Shaping a nanobody to fit tRNA pseudouridine synthase A

How do you grip a surface that is greasy in some places and charged in others? This site on tRNA pseudouridine synthase A from Bacteroidota combines a strand rich in hydrophobic side chains with loops bearing both oily and acidic ones. A binder has to cover nonpolar surface without stranding polar groups away from water. Every structure and binding outcome here is computed, not measured.

The target sequence: MEIMPRYFLEVTYDGTPYRGWQRQPADPSVQETVELALRKALRLPALHVVGCGRTDTGVHATEYYLHFEAPTDRIINERFAHRISSMLPESIAVRRMIIVPDDAHARFSATERGYKYLINRRKDPFLANRSYMLFPALDIEAMNKACSYLIGKQDFSSFCKAGADNKTMICDVREAIWKETKEGYVFRIKADRFLRNMVRACVGTCIRIGKGEATADSMKAVLAAMDRSAAGKSVPARGLYLEHVLYPFIIPEDPNLQVDFNR

The starting nanobody: QVQLQESGGGLVQAGGSLRLSCAASGRTVRFITMGWFRQAPGKEREFVAAISWNGGSTNYADSVKGRFTISRDNAKNTVYLQMNSLKPEDTAVYYCAANNVVTDPNRYNYWGQGTQVTVSS

Structure prediction before any mutation:
Amino acid sequence: MEIMPRYFLEVTYDGTPYRGWQRQPADPSVQETVELALRKALRLPALHVVGCGRTDTGVHATEYYLHFEAPTDRIINERFAHRISSMLPESIAVRRMIIVPDDAHARFSATERGYKYLINRRKDPFLANRSYMLFPALDIEAMNKACSYLIGKQDFSSFCKAGADNKTMICDVREAIWKETKEGYVFRIKADRFLRNMVRACVGTCIRIGKGEATADSMKAVLAAMDRSAAGKSVPARGLYLEHVLYPFIIPEDPNLQVDFNR
Amino acid sequence: QVQLQESGGGLVQAGGSLRLSCAASGRTVRFITMGWFRQAPGKEREFVAAISWNGGSTNYADSVKGRFTISRDNAKNTVYLQMNSLKPEDTAVYYCAANNVVTDPNRYNYWGQGTQVTVSS
């Protein structure tokens, strides 16, 4: 009997050269790029990877997980993980490889996801594909008041792209906050799950409020409408980063809680 | 959530033997490495032995080579430490530890609560 251990591979990527995570017949994808490297290195031409979520064209990830299986006669160690990282383009790097429970699922086992959205107020060639340039000043206090209405378990259908195949529109948003940065602004949001395009629609709605084109309280009306047309325009993908994915079987990196016995 | 539970500790005379066991409870998991550490009163925790997932690679501290044998039963998700020719200096709390991170093989992120081993003269 062939035993097929399951592994999570943690990666980070610049989404700019890709038409998203998900493999497409004619377009470059992060999934296909990683899958081909693993197939070659393991000599498993049918190997398939399953990602923790579908990031859209141009969306980045500072923290992303996928899972795959391989037979026990394939040597998977630190040297192999380094080899995979060196085979990948500069836009994708391996962070960790973790052996996981046989029933662990990169998408369905996640208990929390988090995104950041970056805005720069001045044109910067080094941020052109990594941040959304937006000249107008934004009222952070108004936007954060509006974000207070996003917190909690509720219906987010006003922020969902039309035609999405979600079984439920209920999400439990646990954090939603704007902060000023040196370059401009950052938005951070965490929830148990997100609807398709939800974060980009939330950011667009916040920007409308931050410009003074709607009140902070209008966020309540947007949520109650249960209608995508009530929310603001989606913001560009280049400002969006998946930065947080939580699993019960992956212990967060905390140097104070870990022991390195080779030292 | 995965927990490691040690058993088999106790009091033994010098020259005697003990067999420690460590079982993972909770969800079924695989560990790239399982091992044993020990800590005597007033001393730093020290490495004792480790064994790879497939059982083919073992590593021992110099102080226990030839006297201690580590083994594992992957079907039971259990690691064993057979301790022979015990000496008073082997007296310590013995901790089971495990690692599931392939890219950091020297880091243990699962720990048991420990079991006391006392070797009397």
């Amino acid at each position: 009997m062939e035993i097929m251990p399951r592994y999570f591979l943690e990666v980070t990527y610049d989404g700019t050269p890709y038409r998203g995570w998900q493999r497409q017949p004619a377009d470059p994808s992060v999934q296909e790029t990683v899958e081909l490297a693993l197939r070659k290195a393991l000599r498993l031409p049918a190997l398939h990877v399953v990602g923790c979520g579908r990031t859209d064209t141009g969306v980045h990830a500072t923290e992303y997980y996928l899972h795959f299986e391989a037979p026990t006669d394939r040597i998977i160690n630190e040297r192999f993980a380094h080899r995979i990282s060196s085979m990948l383009p500069e836009s994708i790097a391996v962070r960790r490889m973790i052996i996981v429970p046989d029933d662990a699922h990169a998408r369905f086992s996640a208990t929390e996801r988090g995104y950041k959205y970056l805005i720069n107020r001045r044109k910067d060639p080094f941020l052109a594909n990594r941040s959304y340039m937006l000249f107008p000043a934004l009222d952070i206090e108004a936007m954060n008041k509006a974000c207070s209405y996003l917190i909690g378990k509720q219906d987010f259908s006003s922020f969902c792209k039309a035609g999405a195949d979600n079984k439920t529109m209920i999400c439990d948003v646990r954090e939603a906050i704007w902060k000023e940065t040196k370059e401009g602004y950052v938005f951070r949001i965490k929830a148990d799950r997100f609807l398709r395009n939800m974060v980009r629609a939330c950011v667009g709605t916040c920007i409308r409020i931050g410009k003074g084109e709607a009140t902070a309280d209008s966020m309540k009306a947007v949520l109650a409408a249960m209608d995508r047309s009530a929310a603001g325009k989606s913001v560009p993908a280049r400002g969006l980063y998946l930065e947080h994915v939580l699993y019960p079987f992956i212990i967060p990196e905390d140097p104070n809680l870990q022991v390195d016995f080779n030292r | 959530q995965v927990q490691l539970q040690e058993s088999g500790g106790g009091l033994v005379q010098a020259g005697g033997s003990l067999r420690l066991s460590c079982a993972a409870s909770g969800r079924t998991v695989r560990f790239i490495t399982m091992g044993w550490f020990r800590q005597a009163p007033g001393k730093e925790r020290e490495f004792v032995a480790a064994i790879s997932w497939n059982g083919g690679s073992t590593n021992y501290a110099d102080s226990v080579k030839g006297r201690f044998t580590i083994s594992r039963d992957n079907a039971k998700n259990t690691v064993y430490l057979q301790m022979n020719s015990l000496k008073p200096e082997d007296t310590a709390v013995y901790y089971c530890a495990a690692n599931n991170v392939v890219t950091d093989p020297n880091r243990y992120n699962y720990w048991g609560q420990g079991t006391q081993v006392t070797v009397s003269s």

Numbering runs sequentially along each chain, with no antibody scheme. At the start, the nanobody's CDR3 pairs backbone to backbone with the target's Met97 and Ile99, while CDR1 lies near the target's Pro5 and Pro101. Each round mutates the best design so far and is compared with it.

Is a variant with Val101→Gly and Tyr110→Arg, both in CDR3, a stronger or weaker binder? Far weaker, the prediction says. Val101 originally rests against the target's Arg96 and Ile98, while Tyr110 touches its Ile251 and hydrogen-bonds to its Phe249 backbone. The variant has no reliable pose, and either loss of packing could be responsible.

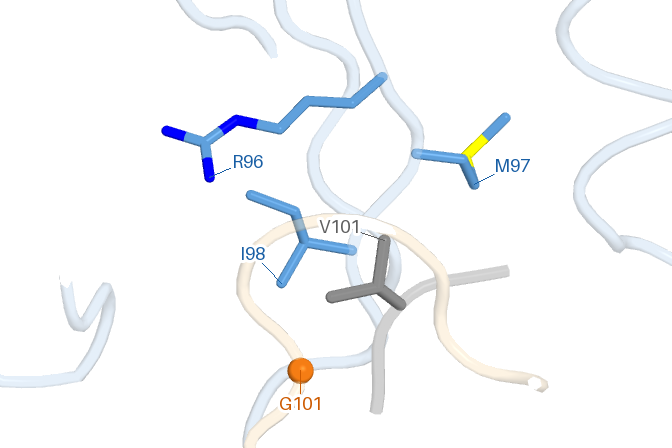
Val101→Gly near the target's Arg96 and Ile98, with the old side chain gray, the new one orange and target residues blue. Dashes in these pictures mark polar contacts in a single prediction; a bond that most other predictions lack is treated as absent in the text.

How do Val29→Tyr in CDR1 and Val101→Trp and Tyr108→Met in CDR3 alter recognition? Predicted recognition is about unchanged, so they are not kept. Each retains its target partners: Pro101, Arg96 with Ile98, and Phe261, respectively. The tryptophan also reaches the target's Ile250, but the binder's Asn109 lets go of the target's Ile251. There seems to be room for bulk at position 101.

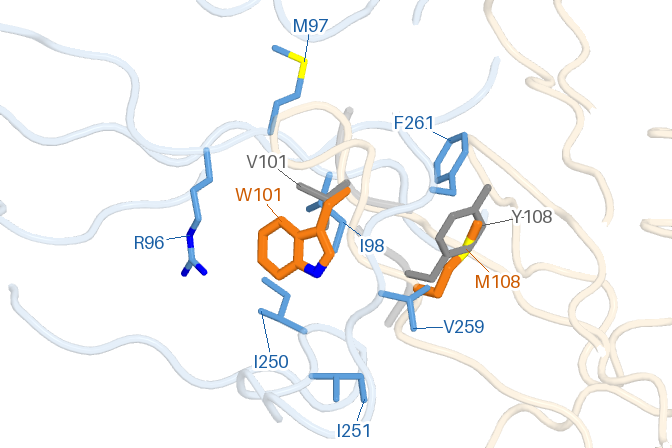
Val101→Trp and Tyr108→Met with the target's Ile98, Ile250 and Phe261.

Do Val102→Tyr and Asn109→Thr in CDR3 improve complementarity? No, predicted binding worsens sharply. Val102 nestles among the target's Tyr7, Ile76, Asn77 and Met97, and Asn109 meets its Ile251. With no dependable pose for the variant, crowding by the tyrosine ring is only a plausible guess.

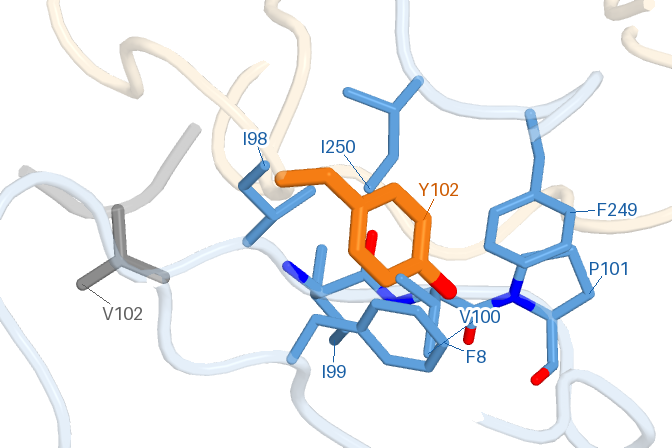
Val102→Tyr, laid onto the earlier pose, near the target's Ile98, Ile99 and Phe249.

Is the nanobody stronger or weaker with Ile32→Met in CDR1 and Tyr108→Leu in CDR3? It is predicted to be weaker. The original residues touch the target's Ile99 and Phe261, respectively. Both replacements remain hydrophobic, yet the pose becomes uncertain, so greasiness alone appears insufficient.

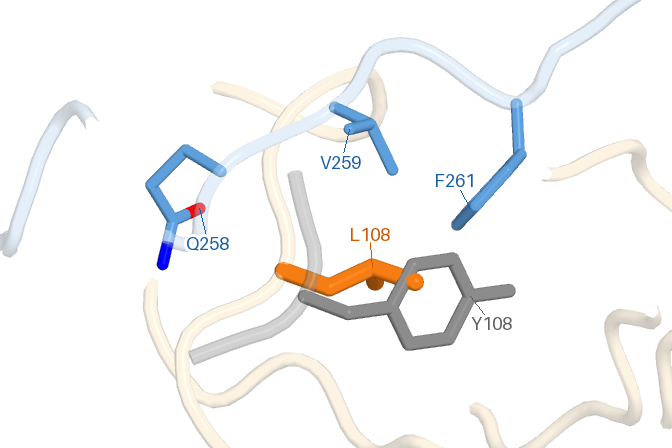
Tyr108→Leu beside the target's Val259 and Phe261.

What does Trp53→Phe in CDR2 do to recognition? Very little in the model, and tryptophan stays. It leans on the target's Thr72, whereas the smaller phenylalanine finds no lasting partner. That contact probably contributes little.

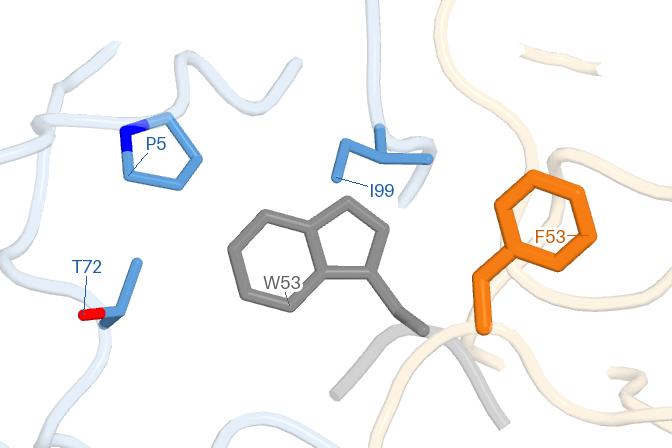
Trp53→Phe near the target's Thr72.

Does the fit improve with Thr28→Glu in CDR1 plus Val102→Ile and Asn109→Tyr in CDR3? Yes, predicted binding improves, and all three carry forward. Ile102 keeps valine's neighbours and its backbone bond to the target's Met97, perhaps filling the space better. Tyr109 still meets the target's Ile251, and position 28 still only grazes the surface. The binder's Asn100 gains a hydrogen bond to the target's Phe249 backbone, while its Arg27 loses a salt bridge to the target's Asp103. No single mutation can claim the gain.

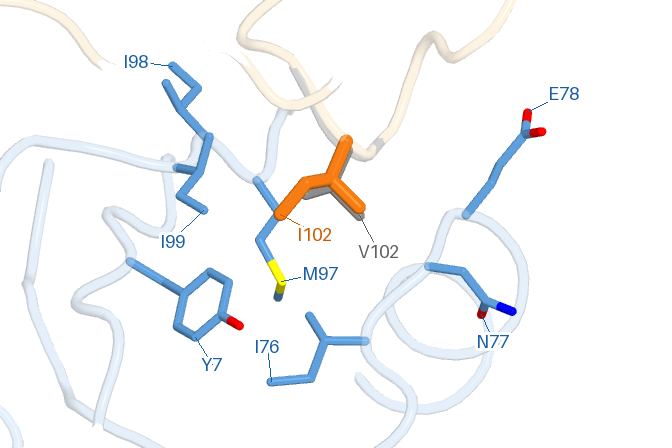
Val102→Ile among the target's Tyr7, Ile76, Asn77 and Met97.

Do Ile32→Phe and Thr33→Pro in CDR1 make a stronger or weaker binder? Stronger by prediction, and both are kept. Phe32 takes over the contact with the target's Ile99, while position 33 stays out of steady contact. The binder's Glu28 now settles on the target's Val100 and Pro101, and its Phe31 reaches the target's Ile3, although its Arg30 and Asn100 give up contacts. The pair may reseat the loop, with proline restricting the backbone.

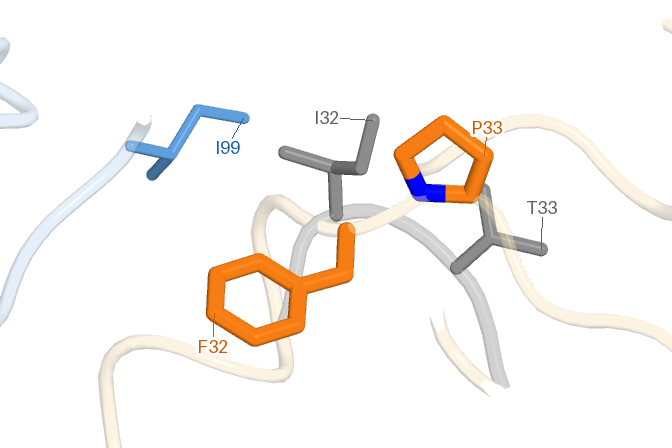
Ile32→Phe and Thr33→Pro with the target's Ile99.

How does recognition respond to Arg27→Phe in CDR1 and Asn106→His in CDR3? It is predicted to deteriorate badly. Arg27 only brushes the target's Asp102, while Asn106 lies against its Phe261. Histidine might fit poorly there, but the variant lacks a trustworthy pose to show it.

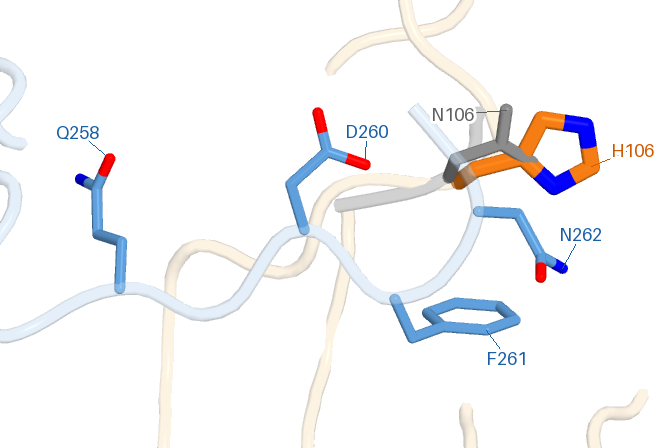
Asn106→His near the target's Asp260 and Phe261.

Do Glu28→Asp and Phe31→Ser in CDR1 improve complementarity? No, modelled binding falls steeply. Glu28 lies on the target's Val100 and Pro101, and Phe31 covers its Ile3, Pro5, Thr72 and Ile99. No convincing pose remains. Serine could hardly cover that largely nonpolar patch, though the shorter acid may also matter.

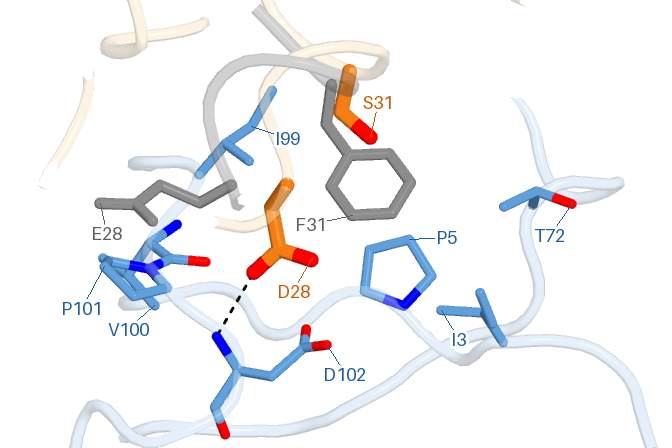
Glu28→Asp and Phe31→Ser near the target's Ile3, Pro5, Ile99 and Pro101.

Is a design with Phe31→Trp in CDR1 and Arg107→Pro in CDR3 stronger or weaker? Much weaker, as computed. Tryptophan keeps phenylalanine's partners. Proline retains arginine's contact with the target's Gln258 but loses its Glu253. Removing a positive charge near that acid and constraining the backbone could both hurt, though the larger ring is not cleared.

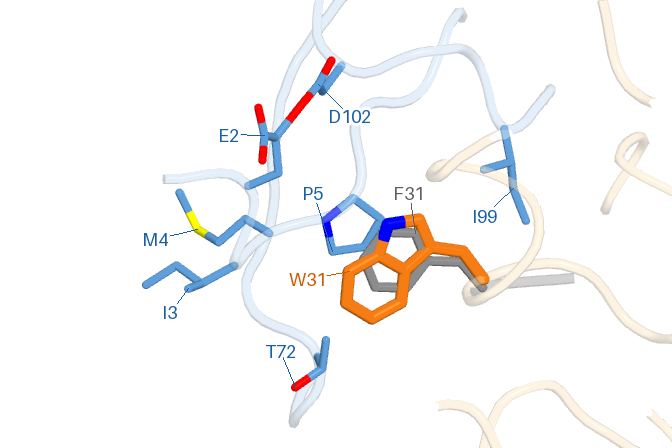
Phe31→Trp against the target's Ile3, Pro5, Thr72 and Ile99.

How does Arg107→Trp alone alter recognition? Predicted recognition worsens. Tryptophan touches the target's Glu253 and Gln258 just as arginine does, which suggests that charge matters here beyond simply covering the surface.

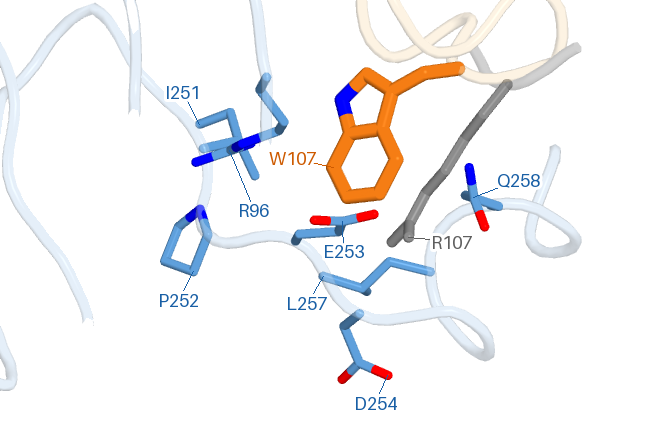
Arg107→Trp beside the target's Glu253 and Gln258.

Does the interface fit better with Glu28→Met in CDR1 and Tyr110→Ile in CDR3? No, binding is expected to be far worse. Methionine stays on the target's Pro101 and trades its Val100 for Ile3 and Asp102. Isoleucine scarcely reaches the target's Ile251 and cannot make tyrosine's hydrogen bond to the Phe249 backbone, a plausible part of the cost.

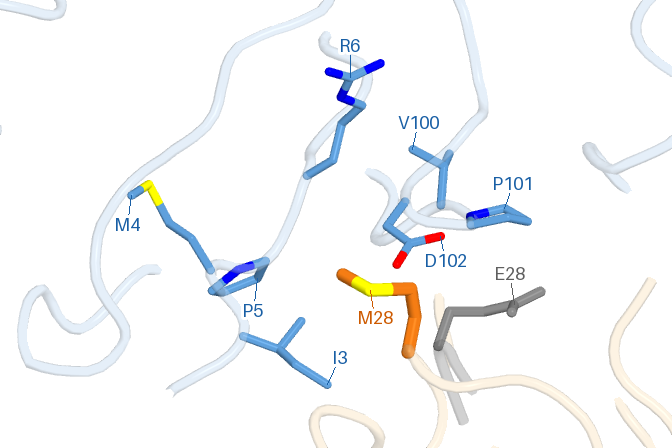
Glu28→Met near the target's Ile3, Pro101 and Asp102.

Do Ile102→Gly, Thr103→Gln and Tyr109→Lys in CDR3 strengthen or weaken binding? They weaken it greatly in the prediction. Ile102 and Thr103 both hydrogen-bond to the target's Met97 backbone, and Tyr109 touches its Ile251. The variant has no settled pose. Glycine probably leaves a hollow where isoleucine sits, but the three effects cannot be separated.

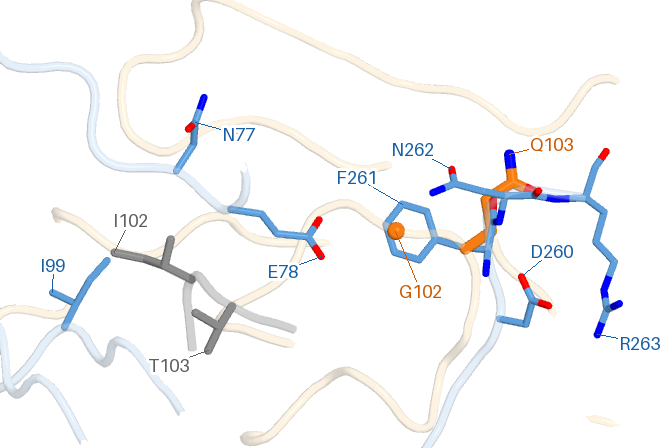
Ile102→Gly and Thr103→Gln, laid onto the earlier pose, near the target's Asn77, Glu78 and Phe261.

What does Asp104→Ser in CDR3 do to recognition? Predicted recognition improves, and serine is kept. Neither residue holds a steady contact, but the neighbours gain: the binder's Asn106 forms a backbone hydrogen bond with the target's Phe261, its Arg107 a salt bridge with the target's Asp260, and its Tyr109 a hydrogen bond with the target's Glu253. Removing a negative charge may let the loop settle against this acidic stretch.

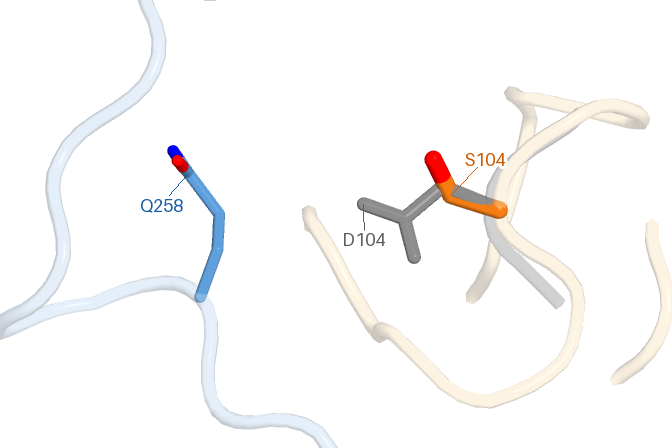
Asp104→Ser near the target's Gln258.

Is complementarity improved by Glu28→Leu in CDR1 and Asn106→Gly in CDR3? No, computed binding drops heavily. Glu28 packs against the target's Val100 and Pro101, and Asn106 against its Phe261. Glycine could still make a backbone bond but may loosen the loop. With the pose in doubt, the cause stays open.

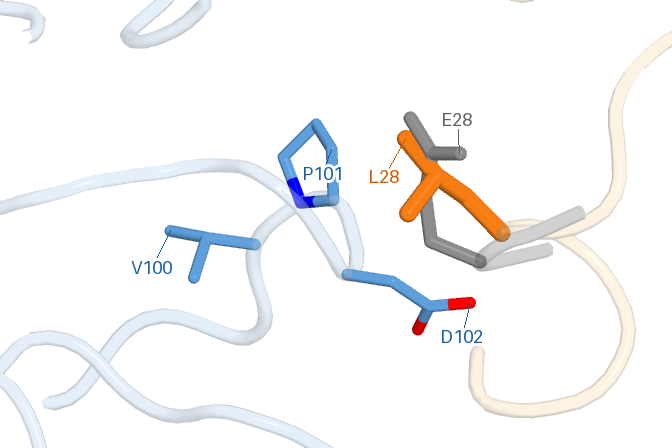
Glu28→Leu beside the target's Val100 and Pro101.

Is the Thr103→Tyr variant, changed in CDR3, stronger or weaker? Far weaker in the model. Threonine sits against the target's Arg96 and Met97. Tyrosine instead hydrogen-bonds to the target's backbone at Ile75 and Asn77 and meets its Phe80, Ala81 and Phe261. The pose shifts, and the binder's Pro105, Asn106 and Arg107 all lose interactions. The ring apparently wins its new contacts by displacing the loop.

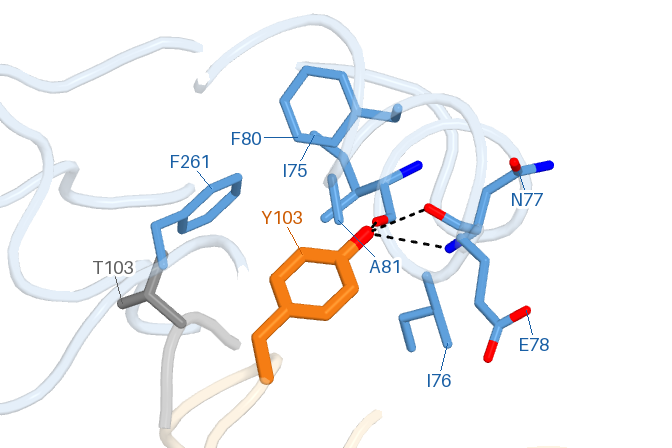
Thr103→Tyr among the target's Ile75, Asn77, Phe80 and Phe261.

How do Pro105→Gln and Arg107→Asn in CDR3 alter recognition? It is predicted to become much worse, with no credible pose. Pro105 rests on the target's Glu78, and Arg107 forms salt bridges with its Glu253 and Asp260. Neutral asparagine cannot replace those, and losing proline may also relax the loop.

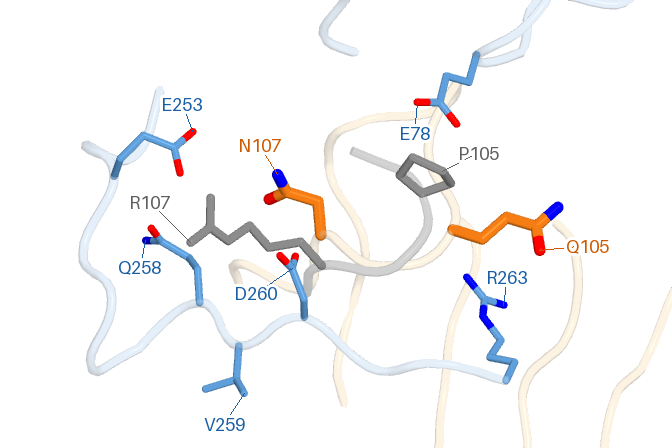
Pro105→Gln and Arg107→Asn, laid onto the earlier pose, near the target's Glu78, Glu253 and Asp260.

The best design overall carries Thr28→Glu, Ile32→Phe, Thr33→Pro, Val102→Ile, Asp104→Ser and Asn109→Tyr. It is predicted to bind far better than the starting nanobody, with a confidently modelled interface.

Its sequence: QVQLQESGGGLVQAGGSLRLSCAASGREVRFFPMGWFRQAPGKEREFVAAISWNGGSTNYADSVKGRFTISRDNAKNTVYLQMNSLKPEDTAVYYCAANNVITSPNRYYYWGQGTQVTVSS

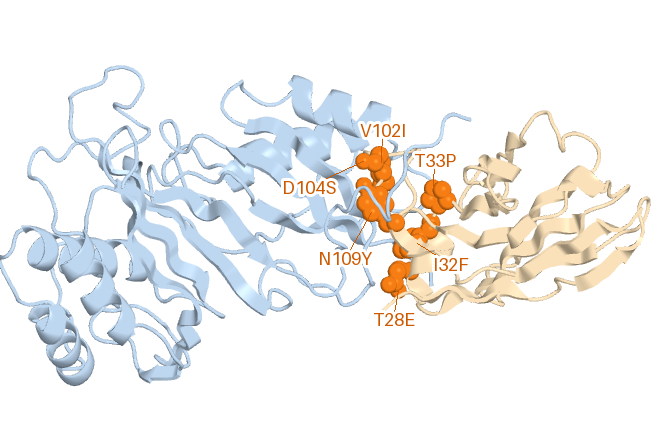
The final complex, with the target pale blue, the binder pale orange and side chains that differ from the start as orange spheres.

So what does this target want? The predictions favor a CDR3 paired with the target's strand at Met97 and Ile99, with a branched hydrophobic residue at binder position 102 and a compact threonine at 103. Along the target's acidic stretch, they favor arginine at binder position 107 and neutral serine over aspartate at 104. Asn106 and tyrosines at 109 and 110 complete that side of the binder. In CDR1, they favor phenylalanines at 31 and 32 over the target's Ile99 patch, alongside Glu28 and Pro33, though those choices were tested only in combination.

The predictions argue against a bulky ring at binder position 103 or losing the charge at 107 and, less certainly, against glycine in CDR3 or a ring at 102. Extra contacts appear to be of little use if they pull the loop off the target's strand.